Engineer: The target is a Knr4/Smi1-like domain-containing protein: MKPLSTERLPKDFWYPTGYIRVLESGLVDLEPWKILDAEQVEFHREGLALRYPARRLLPFANRQDMDDIACWDLERGNQPVVIIHDYASPGWESRGEFADFYSWLREAVEDFIIFDQV

The starting antibody Fv, numbered sequentially along each chain, is: VH: QVQLVQSGAEVKKPGASVKVSCKAFGYTFTDFYMHWVRQAPGQGLEWVGWIFPKKGKWNYAQKFQGRVTMTRDTSISTAYMELSRLRSDDTAVYYCARFGWSSQNDPERYYWGQGTMVTVSS VL: DIQMTQSPSSVSASVGDRVTIACRASQSDVGEVNWYQQRPGKAPQLLIYAVSQLQSGVPSRFSGSGSGTDFTLTINSLQPEDFATYYCQQLGSYPLTFGGGTKLEIK

In silico complex, binder last:
Amino acid sequence: MKPLSTERLPKDFWYPTGYIRVLESGLVDLEPWKILDAEQVEFHREGLALRYPARRLLPFANRQDMDDIACWDLERGNQPVVIIHDYASPGWESRGEFADFYSWLREAVEDFIIFDQV
Amino acid sequence: QVQLVQSGAEVKKPGASVKVSCKAFGYTFTDFYMHWVRQAPGQGLEWVGWIFPKKGKWNYAQKFQGRVTMTRDTSISTAYMELSRLRSDDTAVYYCARFGWSSQNDPERYYWGQGTMVTVSS
Amino acid sequence: DIQMTQSPSSVSASVGDRVTIACRASQSDVGEVNWYQQRPGKAPQLLIYAVSQLQSGVPSRFSGSGSGTDFTLTINSLQPEDFATYYCQQLGSYPLTFGGGTKLEIK
Repeated sequence: MKPLSTERLPKDFWYPTGYIRVLESGLVDLEPWKILDAEQVEFHREGLALRYPARRLLPFANRQDMDDIACWDLERGNQPVVIIHDYASPGWESRGEFADFYSWLREAVEDFIIFDQV
Repeated sequence: QVQLVQSGAEVKKPGASVKVSCKAFGYTFTDFYMHWVRQAPGQGLEWVGWIFPKKGKWNYAQKFQGRVTMTRDTSISTAYMELSRLRSDDTAVYYCARFGWSSQNDPERYYWGQGTMVTVSS
Repeated sequence: DIQMTQSPSSVSASVGDRVTIACRASQSDVGEVNWYQQRPGKAPQLLIYAVSQLQSGVPSRFSGSGSGTDFTLTINSLQPEDFATYYCQQLGSYPLTFGGGTKLEIK
């Protein structure tokens, strides 16, 4: 899986090393979380820009069981991950943050383990 | 055109089980969560849970945990909801629905089946 | 659980009236909020998604608004086909929950 081309991103943004490793290793289906391919990143980025014009978000994963999207905030660089409840009212869309990509990934793996439990 | 077609009405006695089917048309069945919602006569809507057909995973409202089982047969694009140990207050119309949750890039999100009346009476 | 408290539970109105239906969430973590119309004997049909977005094919006399915990469906210039029951729904938190419904009856 290839990420969205860096030519379409701000010049001062670069992907966290962990994200690239996840894509290269094929660790992309962590139900309920799914790592987005480049086409899906662009689809969700366009939607987020329309619904939340006061934000600059780069999505990289979404939940399949609700409208939550994990994003980098391009105003804050490549460390914090913001969880967006897509389609929520503007100003009410943020559902929390993680310090960096690996902090999100740890929680996503935990969600994956829990999601198999009934 | 997306369509959800449900099985016919059922009459059951208390303590029995019922299994309602929902056949999907016009989309890739395995790419979308299937929800079940019920409505008792003259009452509002109550979410029962969902199944994700691709992997067969499910999530039930706590009220139904232990009595509901959601399954699917992907070869015929059909979801099932089985409710056991029926009580008279389980009398309701049971709907399947596709809500806005998808593993795919799809802006069209919301469809409902026609409903299946389940009557539980002595 | 997030309760969606819908008011009024019923309203009598005349063709041409403006009707406002309120939906209040017990918590603000509601994500997407939708509105449905249900006619007797029929399945619910989506009117409004994402609080204020009109579903394709829905007349422009329907509108939705709100944020946080307070949401509103408005019907301008009520038509004969609008006499039905209306439900709000939150889709942000499990279990998914609906409002108790508002029955709109002809005066």

Analyst: Every structure and binding outcome here is predicted rather than measured.

Engineer: Light G31, in CDR-L1, grazes target H85, Y87 and A88. What is your best estimate: does G31K strengthen, weaken or preserve binding?

Analyst: Weakens, by this estimate. The antibody can no longer be placed reliably on the target, so there are no new contacts to read. Lysine may bring an unwelcome positive charge near target R95. The start remains the reference.

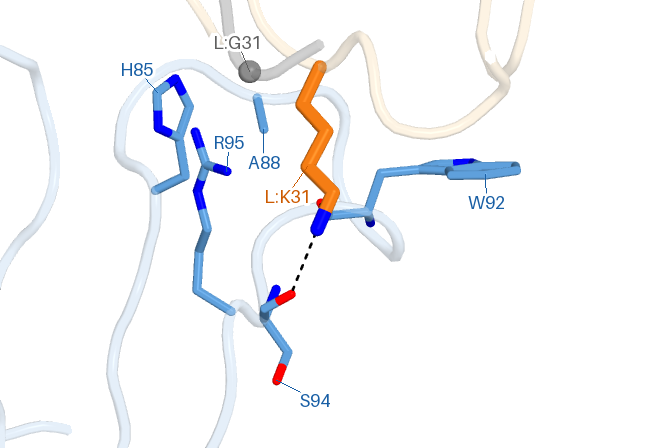
Light G31K near target H85, A88, W92 and R95, with the old side chain in gray, the new one in orange and target residues in blue. Throughout, dashed lines are the polar contacts of just the one model drawn; some don't hold up in repeat predictions, and the text doesn't count them.

Engineer: Light V51, in CDR-L2, just reaches target S89. Does V51A strengthen the antibody's hold?

Analyst: No, predicted binding stays roughly where it was. Alanine brushes S89 too, suggesting that valine's extra bulk does little. Elsewhere, heavy Y33 gains a hydrogen bond to target E31, and light D29 loses its salt bridge to target R95. The swap is not kept.

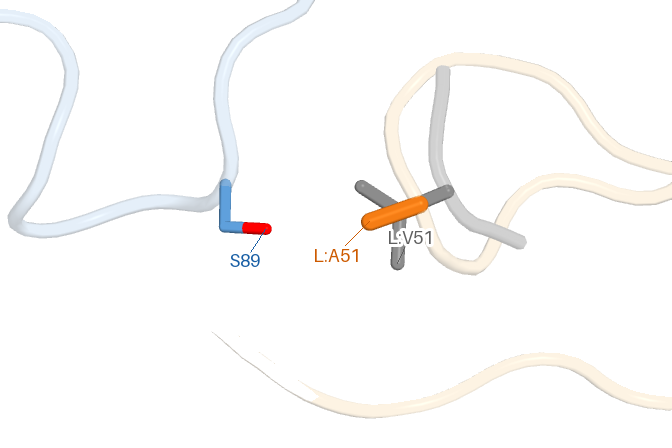
Light V51A beside target S89.

Engineer: Heavy N105, in CDR-H3, has no lasting contact with the target. Is N105I expected to increase affinity?

Analyst: Yes, an increase is expected. Isoleucine rests against F43 on a target helix, and a nonpolar side chain probably suits that ring better than an amide does. Heavy S102 also gains a backbone hydrogen bond to target D67, though heavy R109 loses its salt bridge to that residue. This design becomes the reference.

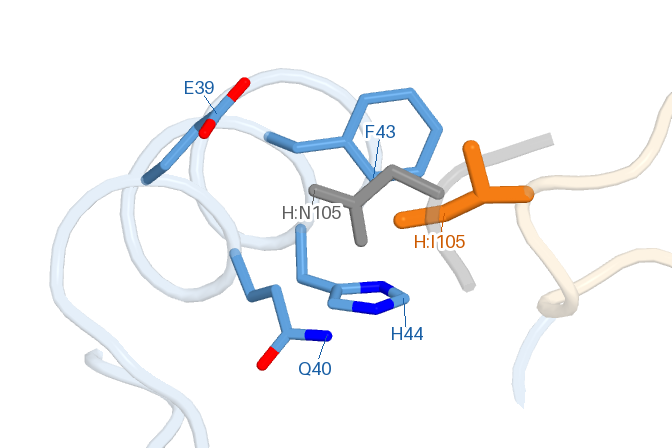
Heavy N105I with target E39, Q40, F43 and H44.

Engineer: Heavy W101, also in CDR-H3, lies against target loop residues D65, M66 and D67. Does W101A help or hurt?

Analyst: Neither, in the prediction. Alanine only skims target Q64 and D67, while heavy S102 settles against D67 and light G66 loses its backbone hydrogen bond to target S89. For all its contacts, the large ring seems to bring little net benefit. The reference is unchanged.

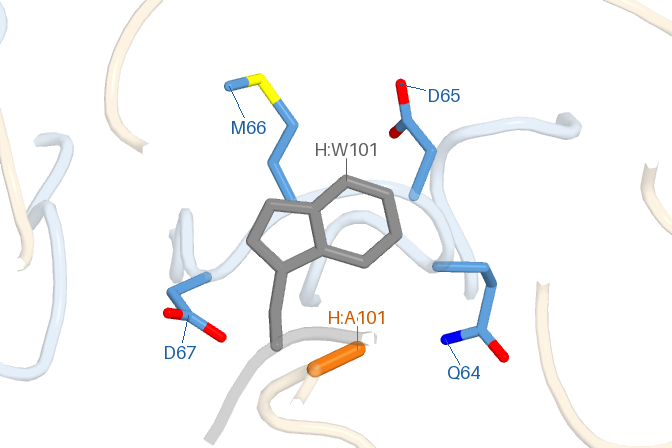
Heavy W101A alongside target Q64, D65, M66 and D67.

Engineer: Light E32, in CDR-L1, sits near the like charge of target D67. Light Y94, in CDR-L3, touches target D65 and M66 and hydrogen-bonds to both the side chain and backbone of D65. Would you estimate that E32T/Y94V strengthens, weakens or preserves binding?

Analyst: Weakens it greatly, by this estimate, and no dependable bound arrangement emerges. Valine cannot supply tyrosine's hydrogen bonds, which may outweigh any relief of charge repulsion, but the two swaps' effects cannot be separated. Both are dropped.

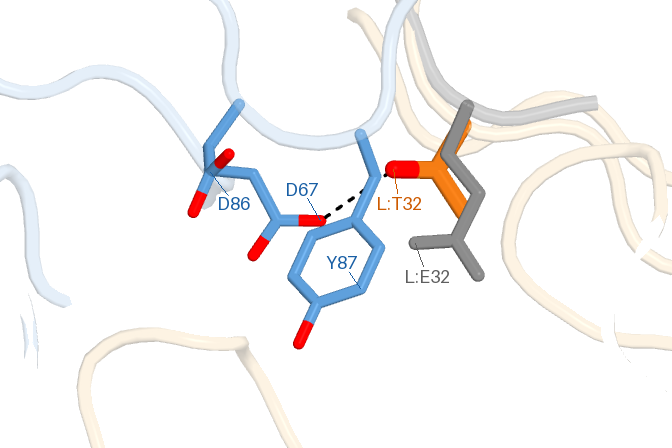
Light E32T with target D67, D86 and Y87.

Engineer: Back at light G31, with its faint contacts to target H85, Y87 and A88, does G31M strengthen the hold?

Analyst: No, modelled binding stays about level. Methionine grazes target A88, S89 and W92. Light E32 gains a hydrogen bond to target H85, but light Y94 loses one to target D65, and light D29 loses its salt bridge. Since a long neutral side chain is tolerated, lysine's trouble was more likely charge than size. Glycine stays.

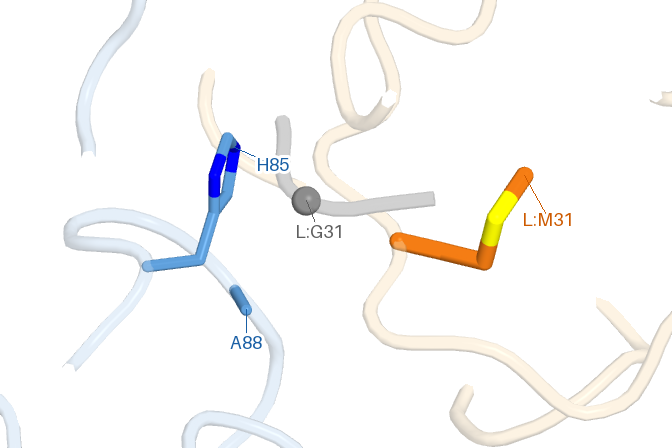
Light G31M near target H85 and A88.

Engineer: Heavy W101 still lies against target D65, M66 and D67. Is W101T expected to increase affinity?

Analyst: Yes, a large increase is expected. Threonine itself only brushes target D67 and Y87, but neighbouring heavy S102 now nestles against target D67 and D86 and hydrogen-bonds to D86. Alanine removed the ring without this benefit, so making room is not the whole explanation. Threonine's branched side chain may shape the loop so that the serine sits better. This is the new reference.

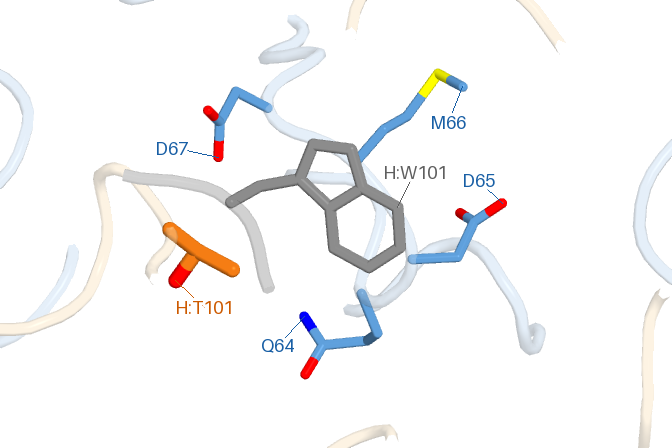
Heavy W101T alongside target Q64, D65, M66 and D67.

Engineer: Heavy Y33, in CDR-H1, rests on target Q64 and D65, and light L91, in CDR-L3, just reaches target H85. Does heavy Y33K/light L91Q help or hurt?

Analyst: Hurts badly, by the prediction, leaving no trustworthy placement on the target. Losing the aromatic surface against Q64 and D65 is a plausible cause, though the polar glutamine could also unsettle CDR-L3. Neither swap can be singled out, and neither is kept.

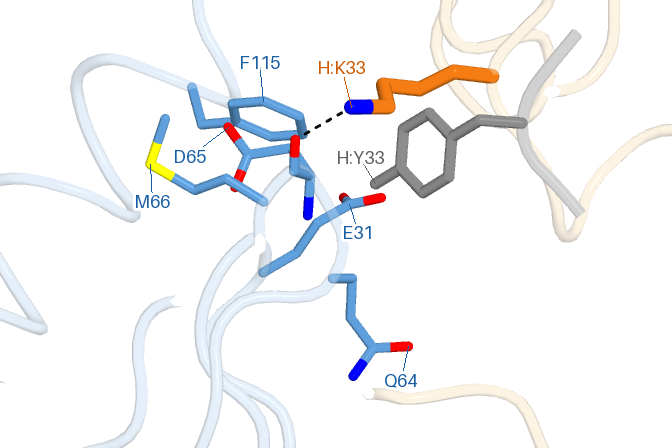
Heavy Y33K among target E31, Q64, D65, M66 and F115.

Engineer: Heavy S102, in CDR-H3, fits against target D67, D86 and Y87. It hydrogen-bonds to both aspartates and also has a backbone bond to D67. By your estimate, does S102L strengthen, weaken or preserve binding?

Analyst: Weakens it sharply, by this estimate. Leucine retains the backbone bond and touches D67 and Y87, but gives up the side-chain hydrogen bonds and all contact with D86. Target Y87 also loses its contacts with heavy R109 and light Y49. This acidic spot probably has little room for a bulky nonpolar group. Serine stays.

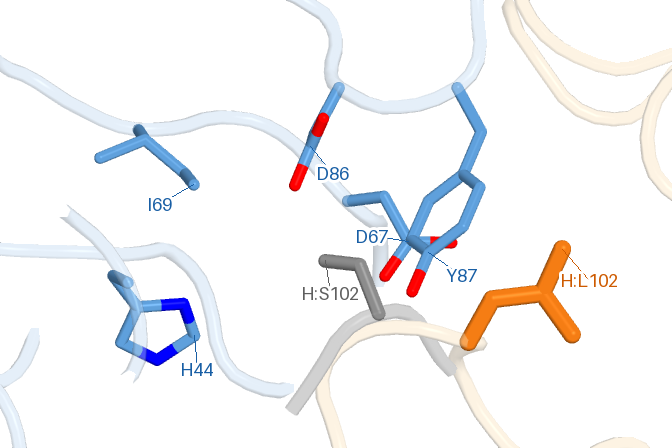
Heavy S102L among target H44, D67, I69, D86 and Y87.

Engineer: Heavy Q104, in CDR-H3, skims target F43, and light G92, in CDR-L3, makes a backbone hydrogen bond to target R95. Does heavy Q104E/light G92Q strengthen the hold?

Analyst: Yes, it strengthens predicted binding. Heavy E104 still only skims F43. Light Q92 keeps the backbone bond, and also lies against H85 on a target strand and hydrogen-bonds to it. Light E32 gains a hydrogen bond to H85 as well, and light G31 pairs backbones with target S89, although heavy S102 loses its side-chain hydrogen bonds. The polar contacts around H85 are a plausible reason, but neither swap is assessed alone. Both enter the reference.

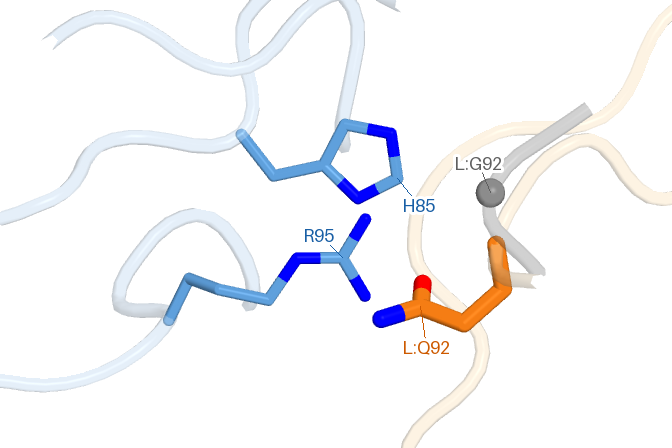
Light G92Q with target H85 and R95.

Engineer: In this reference, heavy S102 has its backbone bond to target D67 and sits against target D67, D86 and Y87. Is S102L expected to increase affinity here?

Analyst: No; a large decrease is expected. Leucine again keeps the backbone bond and loses D86, and target Y87 loses contacts with heavy R109, light E32 and light Y49. Serine had no side-chain hydrogen bonds to forfeit this time, so crowding is the explanation that better fits both designs. The reference stands.

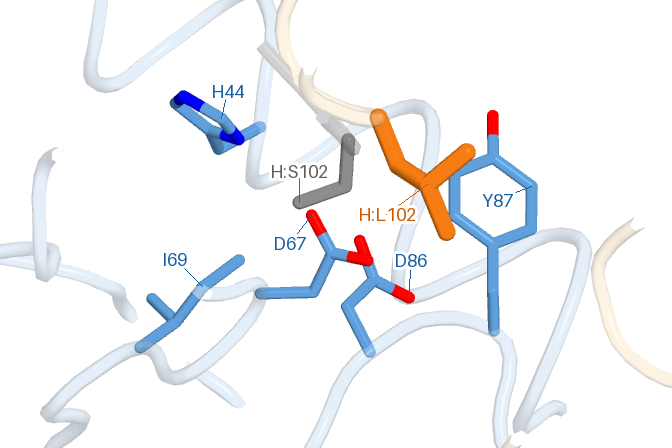
Heavy S102L with target D67, D86 and Y87, along with H44 and I69.

Engineer: Light E32, still near target D67, now touches target H85 and Y87 and hydrogen-bonds to H85. Light Y94 bonds to target D65 and rests on target M66. Does E32I/Y94H help or hurt?

Analyst: Hurts a great deal, as computed, with no reliable bound structure. Isoleucine cannot make glutamate's hydrogen bond, and histidine may be too short to stand in for tyrosine. Either swap or both could be responsible, and both are discarded.

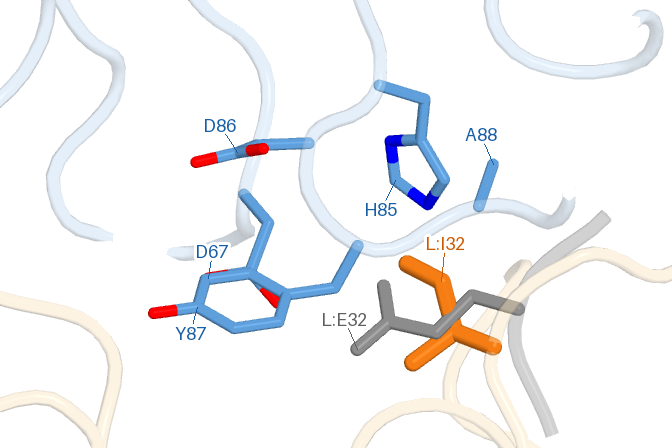
Light E32I near target D67, H85, D86, Y87 and A88.

Engineer: Heavy F52, in CDR-H2, leans on target E31. What is your estimate for F52D: does it strengthen, weaken or preserve binding?

Analyst: Preserves it, by this estimate. Aspartate gives up that contact and puts a negative charge near target E31. The contacts do not explain why this costs so little. The reference keeps phenylalanine.

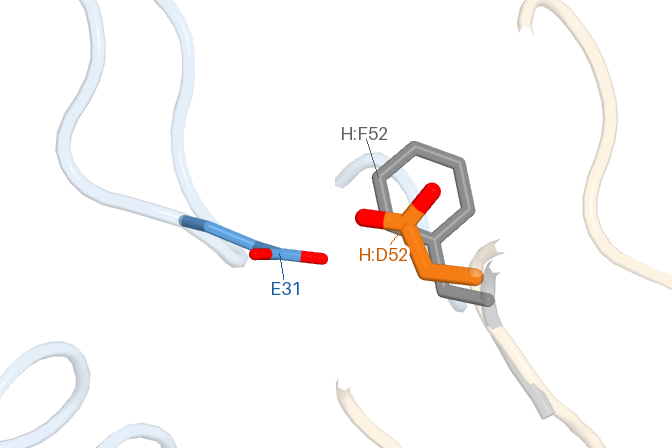
Heavy F52D beside target E31.

Engineer: Light E32 engages target H85 and Y87 while sitting near the negative charge of target D67. Does E32R, on its own, strengthen the hold?

Analyst: No, predicted binding gets much weaker, and the antibody finds no convincing position on the target. Arginine looks complementary to D67, but glutamate's fit against H85 and Y87 probably matters more, and a longer, positive side chain may disrupt it. Glutamate stays.

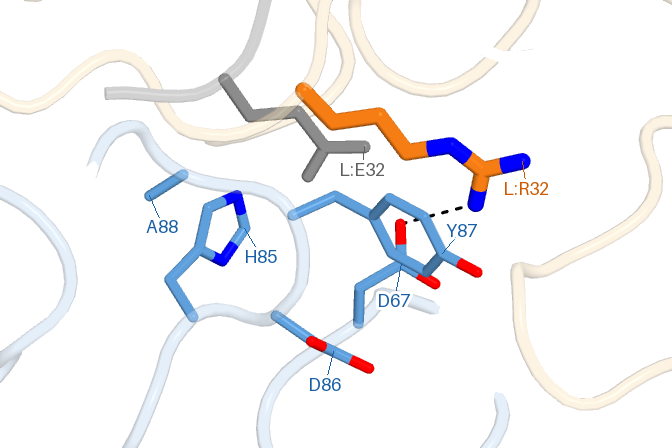
Light E32R near target D67, H85, D86, Y87 and A88.

Engineer: Heavy E104 brushes target F43. Light Q92 touches and hydrogen-bonds to target H85, with a backbone bond to target R95. Is heavy E104P/light Q92F expected to increase affinity?

Analyst: No; a large decrease is expected. Proline sits against F43, and phenylalanine lies on R95 and keeps the backbone bond, but loses H85. Heavy S102 now touches F43 and lets go of target D67 and D86, while heavy K54 comes near the like charge of target K34. Proline may distort CDR-H3, and phenylalanine lacks glutamine's amide, but their shares of the loss are unknown. Neither is kept.

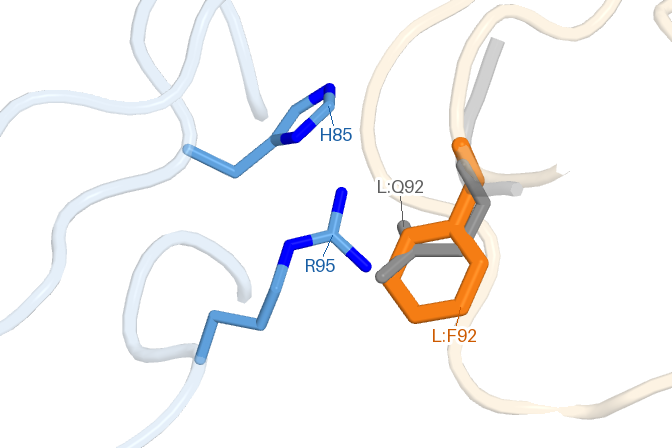
Light Q92F with target H85 and R95.

Engineer: Which design ranks best overall?

Analyst: The one carrying heavy W101T/Q104E/N105I and light G92Q, predicted to bind far better than the start. Its sequence is: VH: QVQLVQSGAEVKKPGASVKVSCKAFGYTFTDFYMHWVRQAPGQGLEWVGWIFPKKGKWNYAQKFQGRVTMTRDTSISTAYMELSRLRSDDTAVYYCARFGTSSEIDPERYYWGQGTMVTVSS VL: DIQMTQSPSSVSASVGDRVTIACRASQSDVGEVNWYQQRPGKAPQLLIYAVSQLQSGVPSRFSGSGSGTDFTLTINSLQPEDFATYYCQQLQSYPLTFGGGTKLEIK

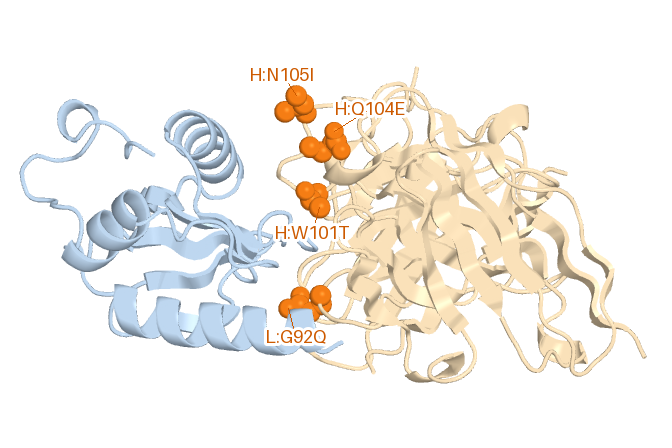
The whole final complex, with the target pale blue, the binder pale orange and the side chains that differ from the start as orange spheres.

Engineer: What does this target want from a binder?

Analyst: In heavy CDR-H3, the predictions favor threonine at 101, a small serine at 102 against target D67, D86 and Y87, and nonpolar isoleucine at 105 on target F43. On the light chain, they favor hydrogen-bonding partners for target H85: E32 and Q92, the latter supported only together with heavy E104. Heavy Y33 and light Y94 hold the target loop around D65 and look worth keeping as tyrosines, although they were only changed in paired swaps.

Light 51 and heavy 52 tolerate the swaps tried. The predictions disfavor lysine at light 31, arginine at light 32, leucine at heavy 102 and the pair heavy E104P/light Q92F. Overall, they favor a close fit to the target's acidic loops over simply adding bulk or positive charge.